Editing a minibinder against an archaeal universal stress protein

The binder covered a surface of the universal stress protein from a Candidatus Bathyarchaeota archaeon made up of a largely hydrophobic beta strand near the C-terminus, parts of the neighbouring helices, and loops bearing charged residues.

Target sequence: MKPLHKGARILIPISNFIDREKVAKALDAVSTPETHSIVLLHVIEAPSLTSPVDASYFKGEVEAAAGKLEGIAEWIRRQGYKVEVKVLVARDVAEGIVEESNRGGYRIILMMKRRIRGGLSKLLHRSVSEKVIRSTKAMVLTFLVEHERKLQK

Starting minibinder, 92 residues: MELLQTVKHVVDGHDVTIEVYAFVDDDGDDNNYLIRVFHVLDDSGQPLVTVKERGDGDKPFELTDERYAFLDRAVAFALAQNPELAALRRRR

Folding the sequences together gives this model.
């Protein structure tokens, strides 16, 4: 099997709920440690952000998020991958992902998408992945990853 | 986004439907890029995998053998992550 875009970087946006083992398994579906280097990205959403100076207000939050991502990164590094961690502050999560994807020379964005449930919420919201698909130059690959809900008893 | 093609397909005994969409991305330099989006749906209409890619020039994309092989692998992985879905049609 020939790997896609050998030598390129893969961007993996991480939300606040993703299990590190699921991230690693999704990555293994499309890559090997010899094929790509990895950047884990978290976007802190700040809708009232007005300038880059205001972003410095979030330094504590950025450090905390980076610490959480580093835990995931260490797990993935055990599989042999080169992994960087990055945290951004942006007004909109999808905009943050798109801006990073276009700036950093990524060939692949790997996203894990939760099942969207129920009626009116679904109608009123565009998913982050749909916005990213429309706006990035990178290839986008999205997997459905259901939360492993404990069976209700 | 415009639906171009719908194809019935089987991965590891599970029936899936591949929907191929296209749209044109104008990046502001008078360049038109044809973007293709593949949604691979299970038999309940749930999207298991989505792949977006930019085409070469102005030619429409085709579902080639190489594309099928990639989608088969991606779908097999997605089914493994969602065991409730995988149980419906195993070992066809």
């Amino acid at each position: 099997m020939k790997p896609l875009h050998k030598g390129a970087r893969i961007l993996i946006p991480i939300s606040n709920f993703i299990d590190r083992e699921k991230v690693a398994k999704a990555l293994d579906a499309v890559s090997t440690p010899e094929t790509h280097s990895i950047v884990l990205l978290h976007v802190i959403e700040a809708p009232s952000l007005t300038s880059p100076v205001d972003a410095s207000y979030f330094k504590g939050e950025v450090e905390a998020a980076a610490g959480k991502l580093e835990g995931i990164a260490e797990w993935i590094r055990r599989q042999g991958y080169k992994v960087e961690v990055k945290v951004l502050v942006a007004r909109d999560v999808a905009e943050g992902i798109v801006e990073e994807s276009n700036r950093g020379g990524y060939r692949i964005i790997l996203m894990m998408k939760r099942r969207i449930r129920g009626g009116l919420s679904k109608l009123l919201h565009r998913s982050v992945s749909e916005k990213v698909i429309r706006s990035t130059k990178a290839m986008v690959l999205t997997f459905l990853v259901e939360h492993e809900r404990k069976l209700q008893k | 986004m415009e639906l171009l093609q719908t194809v019935k397909h089987v991965v590891d005994g599970h029936d899936v439907t591949i929907e191929v969409y296209a749209f044109v991305d104008d990046d502001g330099d008078d360049n038109n890029y044809l973007i293709r989006v593949f949604h691979v749906l299970d038999d309940s209409g749930q999207p298991l995998v989505t792949v977006k890619e930019r085409g070469d020039g102005d030619k429409p994309f085709e579902l080639t053998d190489e594309r099928y092989a990639f989608l088969d692998r991606a779908v097999a992985f997605a089914l493994a992550q969602n065991p409730e879905l995988a149980a419906l049609r195993r070992r066809r």

The binder's fourth strand paired with the target's strand through backbone hydrogen bonds, joining binder Leu48, Thr50 and Lys52 to target Leu144, Thr142 and Val140, respectively. Alongside, the binder's first helix laid Phe70, Ala74 and Phe77 over a patch that included target Met139, Leu141 and Phe143.

All structures and binding effects described here were computed, and none was measured by experiment. Each round made one edit to the incumbent, the best design up to that point, and compared the two.

Round 1. Leu48Ile moved the branch point of a side chain in the binder's fourth strand, where leucine shared a backbone hydrogen bond with target Leu144. Were the binder to take on this edit, the predicted result would be essentially no change in binding, so the starting design remained the incumbent. Isoleucine kept the bond and also rested against target Leu144, a contact that apparently added little.

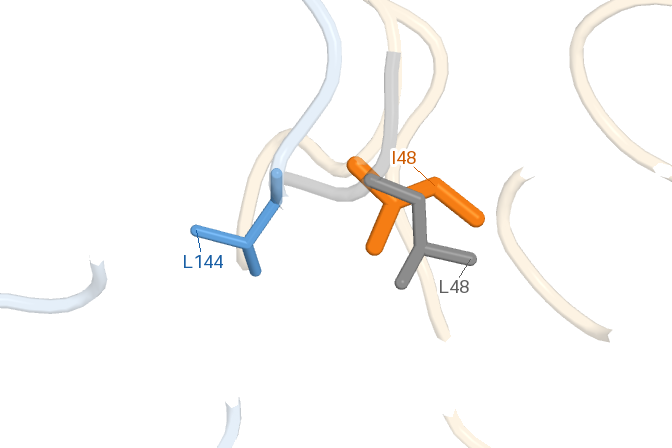
Leu48Ile beside target Leu144, with the old side chain in gray, the new one in orange and the target in blue. Dashes in these pictures mark polar contacts in a single prediction; the discussion ignores those that don't recur across predictions.

Round 2. Val49Ile added a carbon at the next binder position, where valine lay against target Phe143. The variant was predicted to be a worse binder and was set aside. Isoleucine met the same ring, so the contacts did not explain the loss, although the space may have been too tight for a larger residue.

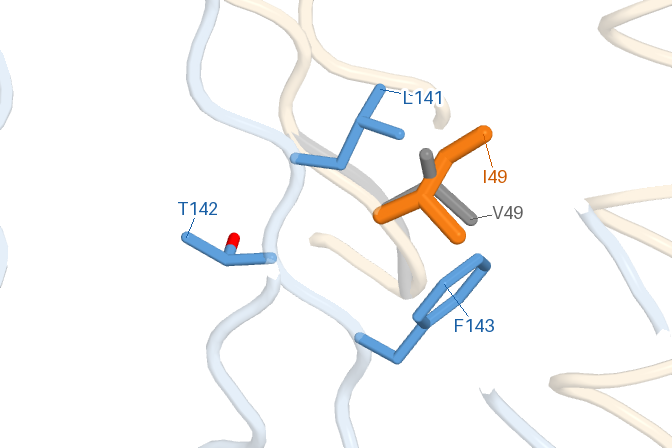
Val49Ile with target Leu141, Thr142 and Phe143.

Round 3. Phe23Tyr put a hydroxyl on a ring in the binder's second strand that leaned on target Arg134. The predicted outcome was no appreciable change in affinity, and the incumbent stood. Tyrosine only grazed target Ile133 and Arg134, while binder Lys52 gained a hydrogen bond to the backbone of target Ile133. These small shifts may have offset each other.

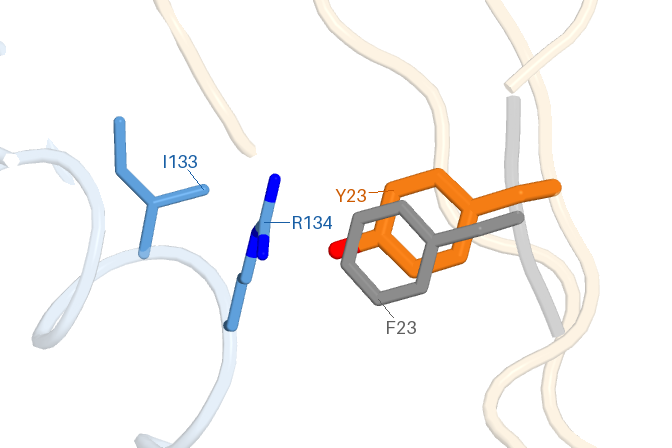
Phe23Tyr with target Ile133 and Arg134.

Round 4. Ala74Ser introduced a hydroxyl into the binder's first helix, where alanine touched target Phe143. With this edit, the binder was expected to bind about equally well, and alanine stayed. Serine preserved the contact, probably because it was nearly as small. Elsewhere, the binder's fourth strand gained contacts with target Thr142 and Ile133, while its helix lost those with target Met1 and Leu4.

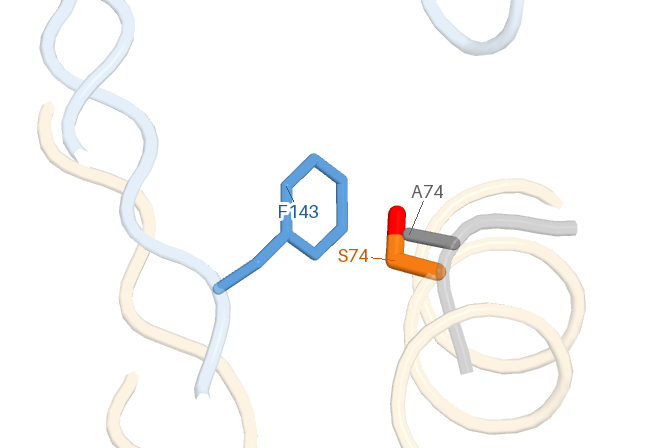
Ala74Ser with target Phe143.

Round 5. Lys52Arg exchanged one long, positive side chain for another in the binder's fourth strand. Lysine lay along target Ile133 and Val140 and donated hydrogen bonds to the backbone of target Thr136 and Ala138. Had the binder adopted arginine, its modelled binding would have been much the same, so lysine was retained. Arginine reproduced these contacts, bonded to the backbone of target Ile133 as well, and pressed on target Thr136. Either residue evidently could stretch across the hydrophobic side chains and deliver a donor to the carbonyl groups beyond.

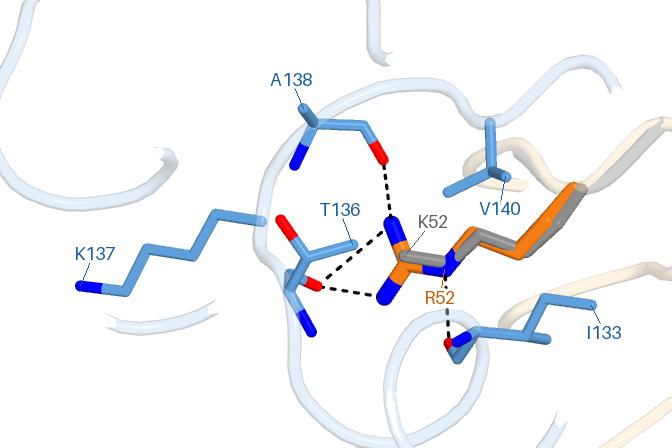
Lys52Arg with target Ile133, Thr136, Ala138 and Val140.

Round 6. Glu84Gln removed a negative charge from the binder's second helix, where glutamate brushed target Glu146 and Leu151. The prediction marked this as probably a neutral change, and it was not kept. Glutamine made only glancing contact with target Glu148. Binder Gln81 gained a hydrogen bond to target Lys22, and binder Arg73 lost touch with target Met1. Position 84 seemed too peripheral for its charge to count for much.

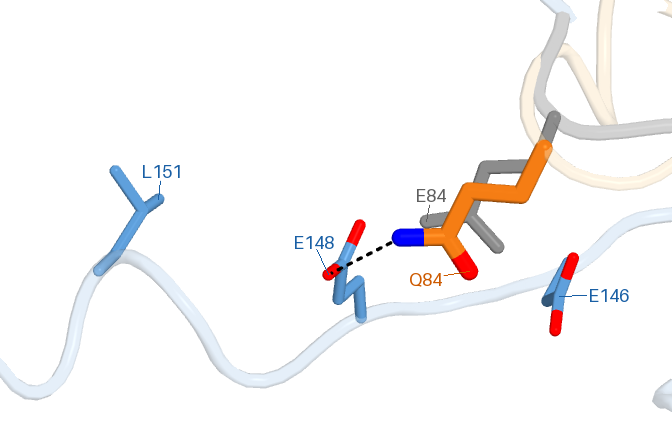
Glu84Gln with target Glu146, Glu148 and Leu151.

Round 7. Arg73Leu replaced a residue of the binder's first helix that touched target Met1 and hydrogen-bonded to the backbone of target Ala29. The computed affinity was about the same, leaving the incumbent in place. Leucine kept the contact with target Met1 but could not make the bond, and binder Thr50 settled against target Thr142. The arginine's hydrogen bond therefore appeared dispensable.

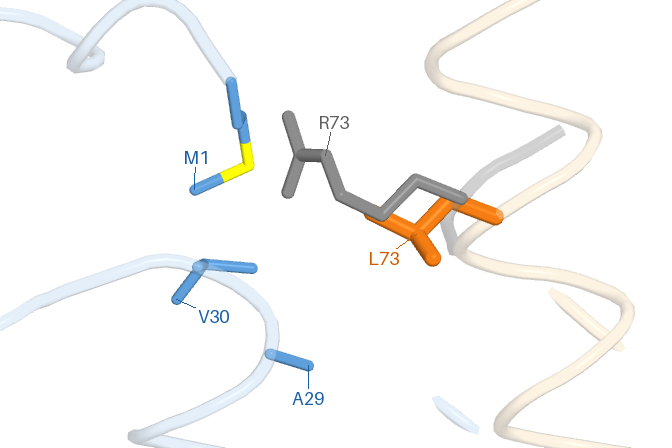
Arg73Leu with target Met1, Ala29 and Val30.

Round 8. Lys52Tyr put an aromatic ring in place of the binder lysine that reached past target Ile133 and Val140 to the backbone of target Thr136 and Ala138. With this edit, the binder was predicted to bind less well, and the variant was dropped. Tyrosine kept the hydrophobic contacts and strand pairing but lost the hydrogen bonds to that target loop, probably because a rigid ring could not position its donor as lysine had. New contacts from binder Ile35 to target Ile133, and from binder Val51 and Glu53 to target Met139, did not make up the difference.

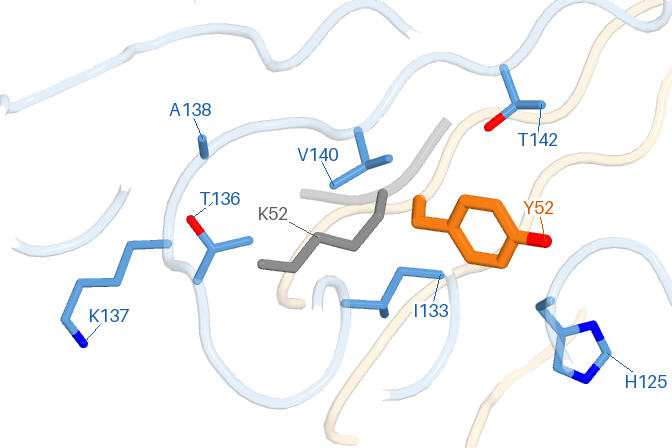
Lys52Tyr with target Ile133, Thr136, Ala138 and Val140, among others.

Round 9. Glu84Arg reversed the charge of the binder residue that skimmed target Glu146 and Leu151. Were the binder to carry this edit, no real change in binding would be expected, so glutamate remained. Arginine scarcely reached target Glu146 and formed no salt bridge. Negative, neutral and positive residues had now fared alike here, which suggested a position facing mostly solvent.

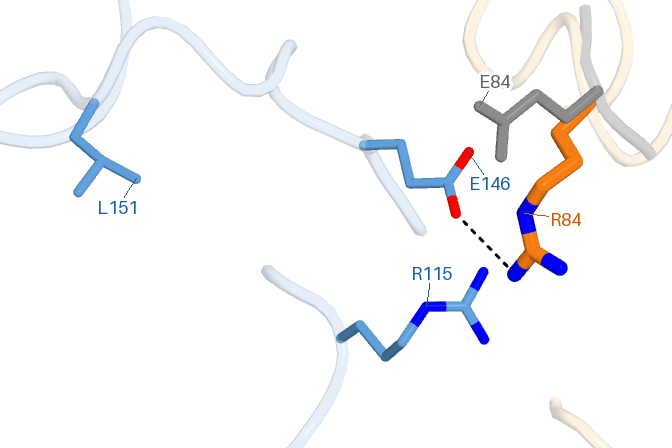
Glu84Arg with target Arg115, Glu146 and Leu151.

Round 10. Val51Thr exchanged a methyl group for a hydroxyl in the binder's fourth strand, where valine lightly touched target Met139, Val140 and Leu141. The variant was predicted to be a far worse binder and was rejected. Threonine sat against target Leu141 and binder Lys52 gained a backbone partner in target Ile133, but the binder's first helix lost contact with target Met1 and Leu4. Since valine and threonine have nearly the same shape, the likely cost was a polar group in hydrophobic surroundings.

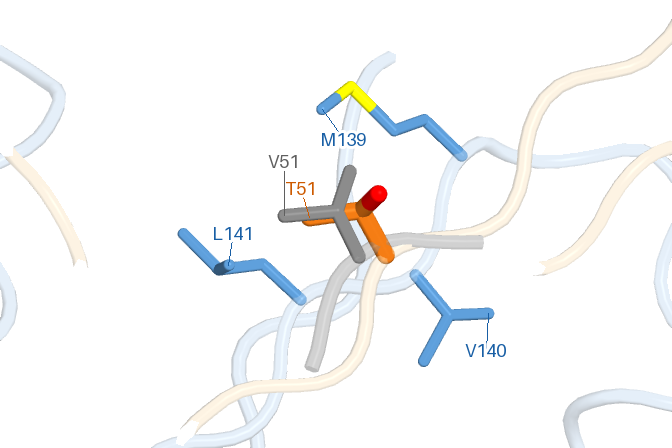
Val51Thr with target Met139, Val140 and Leu141.

Round 11. Arg54Pro changed a residue farther along the same binder strand, where arginine made faint contact with target Lys137. The predicted outcome was a gain of affinity, and the variant became the incumbent. Proline nestled against target Met139, binder Lys52 gained a hydrogen bond to the backbone of target Ile133, and binder Arg73 left target Met1. The benefit could have come from the new hydrophobic contact, a stiffer backbone, or the removal of a positive charge near target Lys137.

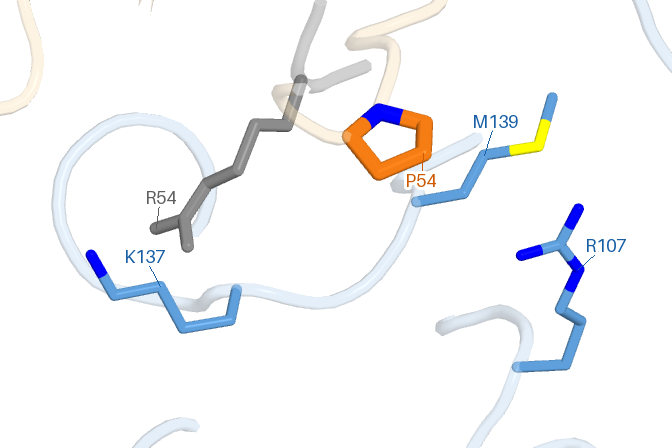
Arg54Pro with target Arg107, Lys137 and Met139.

Round 12. Lys52Gly removed the binder side chain that, in the new incumbent, lay on target Ile133 and Val140 and bonded to the backbone of target Ile133 and Thr136. So edited, the binder was expected to bind far worse, and lysine was kept. Glycine retained only the backbone pairing with target Val140, and binder Pro54 shifted from target Met139 to Lys137. Strand pairing alone was apparently insufficient here, and glycine's flexibility may also have loosened the strand.

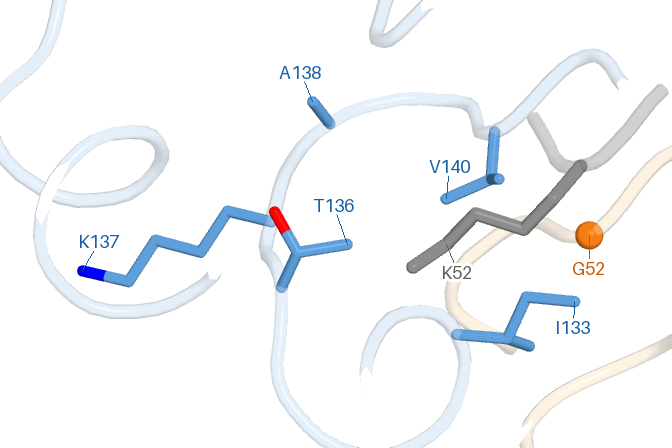
Lys52Gly with target Ile133, Thr136, Lys137, Ala138 and Val140.

Round 13. Asp42Phe placed an aromatic ring in a binder loop, where aspartate formed a salt bridge with target Arg115. Were the binder to take on this edit, the predicted result would be improved binding, so it joined Arg54Pro in the incumbent. Phenylalanine lay against target Arg115. Elsewhere, binder Asp26 gained a salt bridge with target Arg134, binder Leu34 and Pro54 met target Ile133 and Ala138, respectively, and binder Glu84 no longer sat close to the like charge of target Glu146. Arginine offers a ring a broad surface, which may have been worth more than an exposed ion pair, though the wider adjustments could also have contributed.

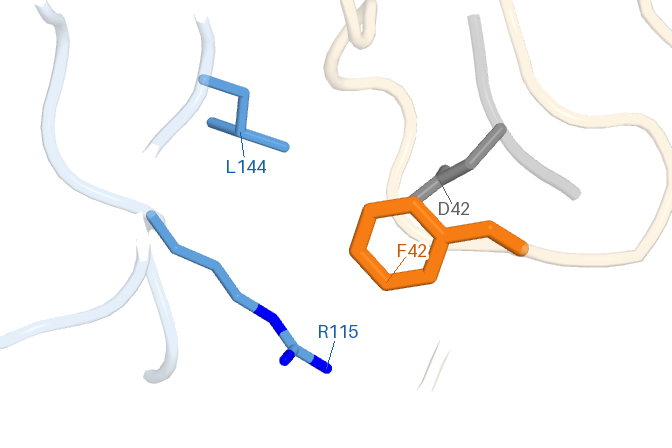
Asp42Phe with target Arg115 and Leu144.

Round 14. Met1Leu altered the binder's own first residue, which just reached target Arg134. By prediction this was probably a neutral change, and the incumbent held. Leucine found no lasting partner, as might be expected at a mobile chain end. Binder Asp26 gained a hydrogen bond to target Ser135, while binder Pro54 lost its contact with target Ala138.

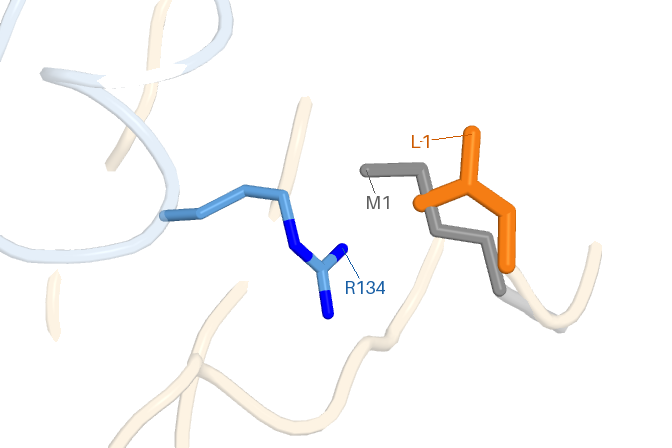
The binder's Met1Leu with target Arg134.

Round 15. Thr50Leu set a larger, nonpolar side chain on the binder strand residue paired with target Thr142. The predicted affinity hardly changed, and threonine stayed. Leucine kept the backbone bond without adding packing of its own, suggesting that this position worked mainly through its backbone. Binder Val24 and Asp26 gained hydrogen bonds to target Arg134 and Ser135, respectively, but binder Glu84 again approached target Glu146.

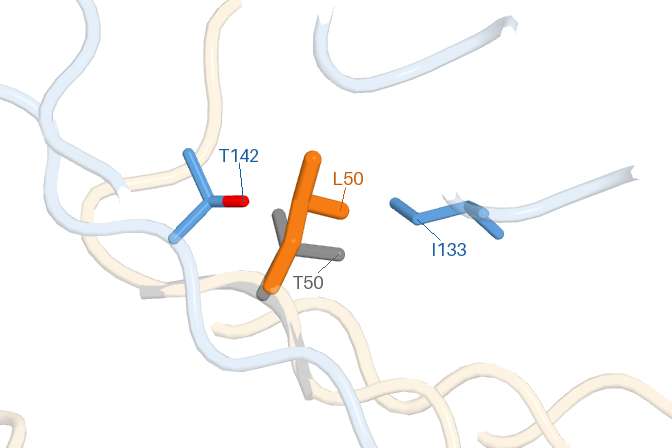
Thr50Leu with target Ile133 and Thr142.

Round 16. Val49Asn brought a polar amide into the binder's fourth strand, where valine now made light contact with target Leu141, Thr142 and Phe143. With this edit, the binder was predicted to bind far worse, and the variant was discarded. It could not be placed reliably on the target, so no new contacts could be assigned. Asparagine is less suited to strands than valine and costly to bury, and either property could have disrupted the pairing.

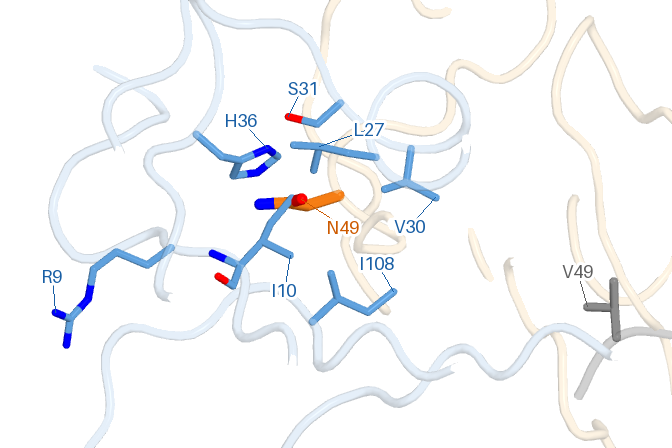
Val49Asn, with the variant overlaid on the incumbent's pose and target residues including Leu27, Val30 and Ile108 drawn.

Round 17. Asp30Glu lengthened an acidic residue in a binder loop that formed a salt bridge with target Lys137. Had the binder adopted it, the computed binding would have been about the same, so the incumbent stood. Glutamate made no persistent contact with the target. The salt bridge had probably contributed little, as is common for ion pairs exposed to water.

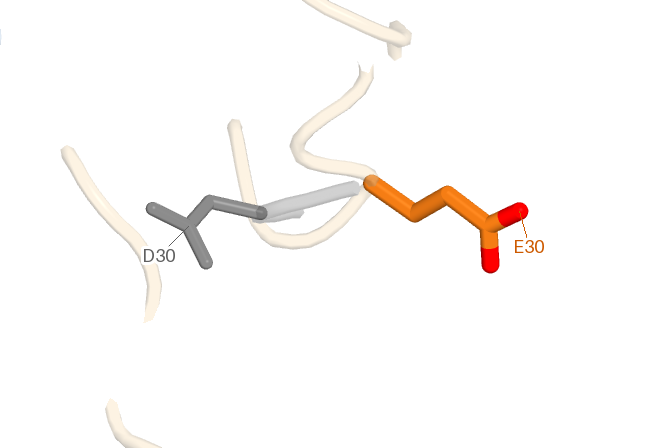
Asp30Glu, with the earlier binder overlaid on the new pose and no target residue near enough to be drawn.

The best design overall carried Arg54Pro and Asp42Phe. It was predicted to bind far better than the starting design, and its interface was modelled with confidence.

Final sequence: MELLQTVKHVVDGHDVTIEVYAFVDDDGDDNNYLIRVFHVLFDSGQPLVTVKEPGDGDKPFELTDERYAFLDRAVAFALAQNPELAALRRRR

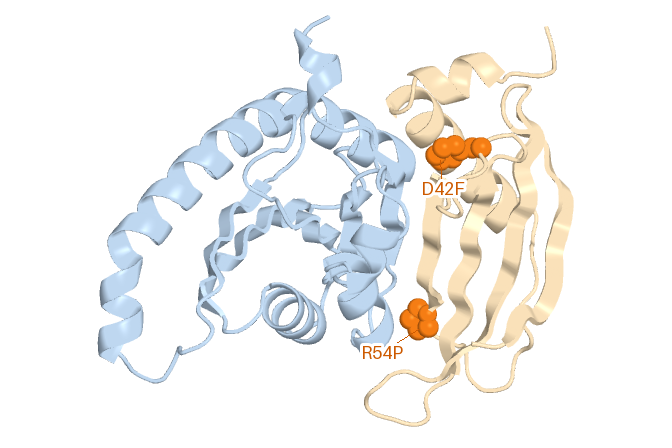
The whole final complex, with the target in pale blue, the binder in pale orange and the side chains from Arg54Pro and Asp42Phe as orange spheres.

The predictions favoured a binder whose positions 48, 50 and 52 paired with the backbone of target Leu144, Thr142 and Val140, while Phe70, a small residue at 74 and Phe77 covered the hydrophobic patch around target Met139, Leu141 and Phe143. Binder position 52 called for a long, flexible hydrogen-bond donor, lysine or arginine, able to cross target Ile133 and Val140 and reach the backbone around target Thr136. Valine was preferred at binder positions 49 and 51, however light its contacts looked. Proline at 54, against target Met139, and phenylalanine at 42, against target Arg115, were favoured over the original charged residues. Binder positions 1, 23, 30, 48, 50, 73, 74 and 84 tolerated the substitutions tried without clear benefit. The predictions weighed against extra bulk at 49 and tyrosine at 52, and most heavily against a polar residue at 49 or 51 or the removal of the side chain at 52.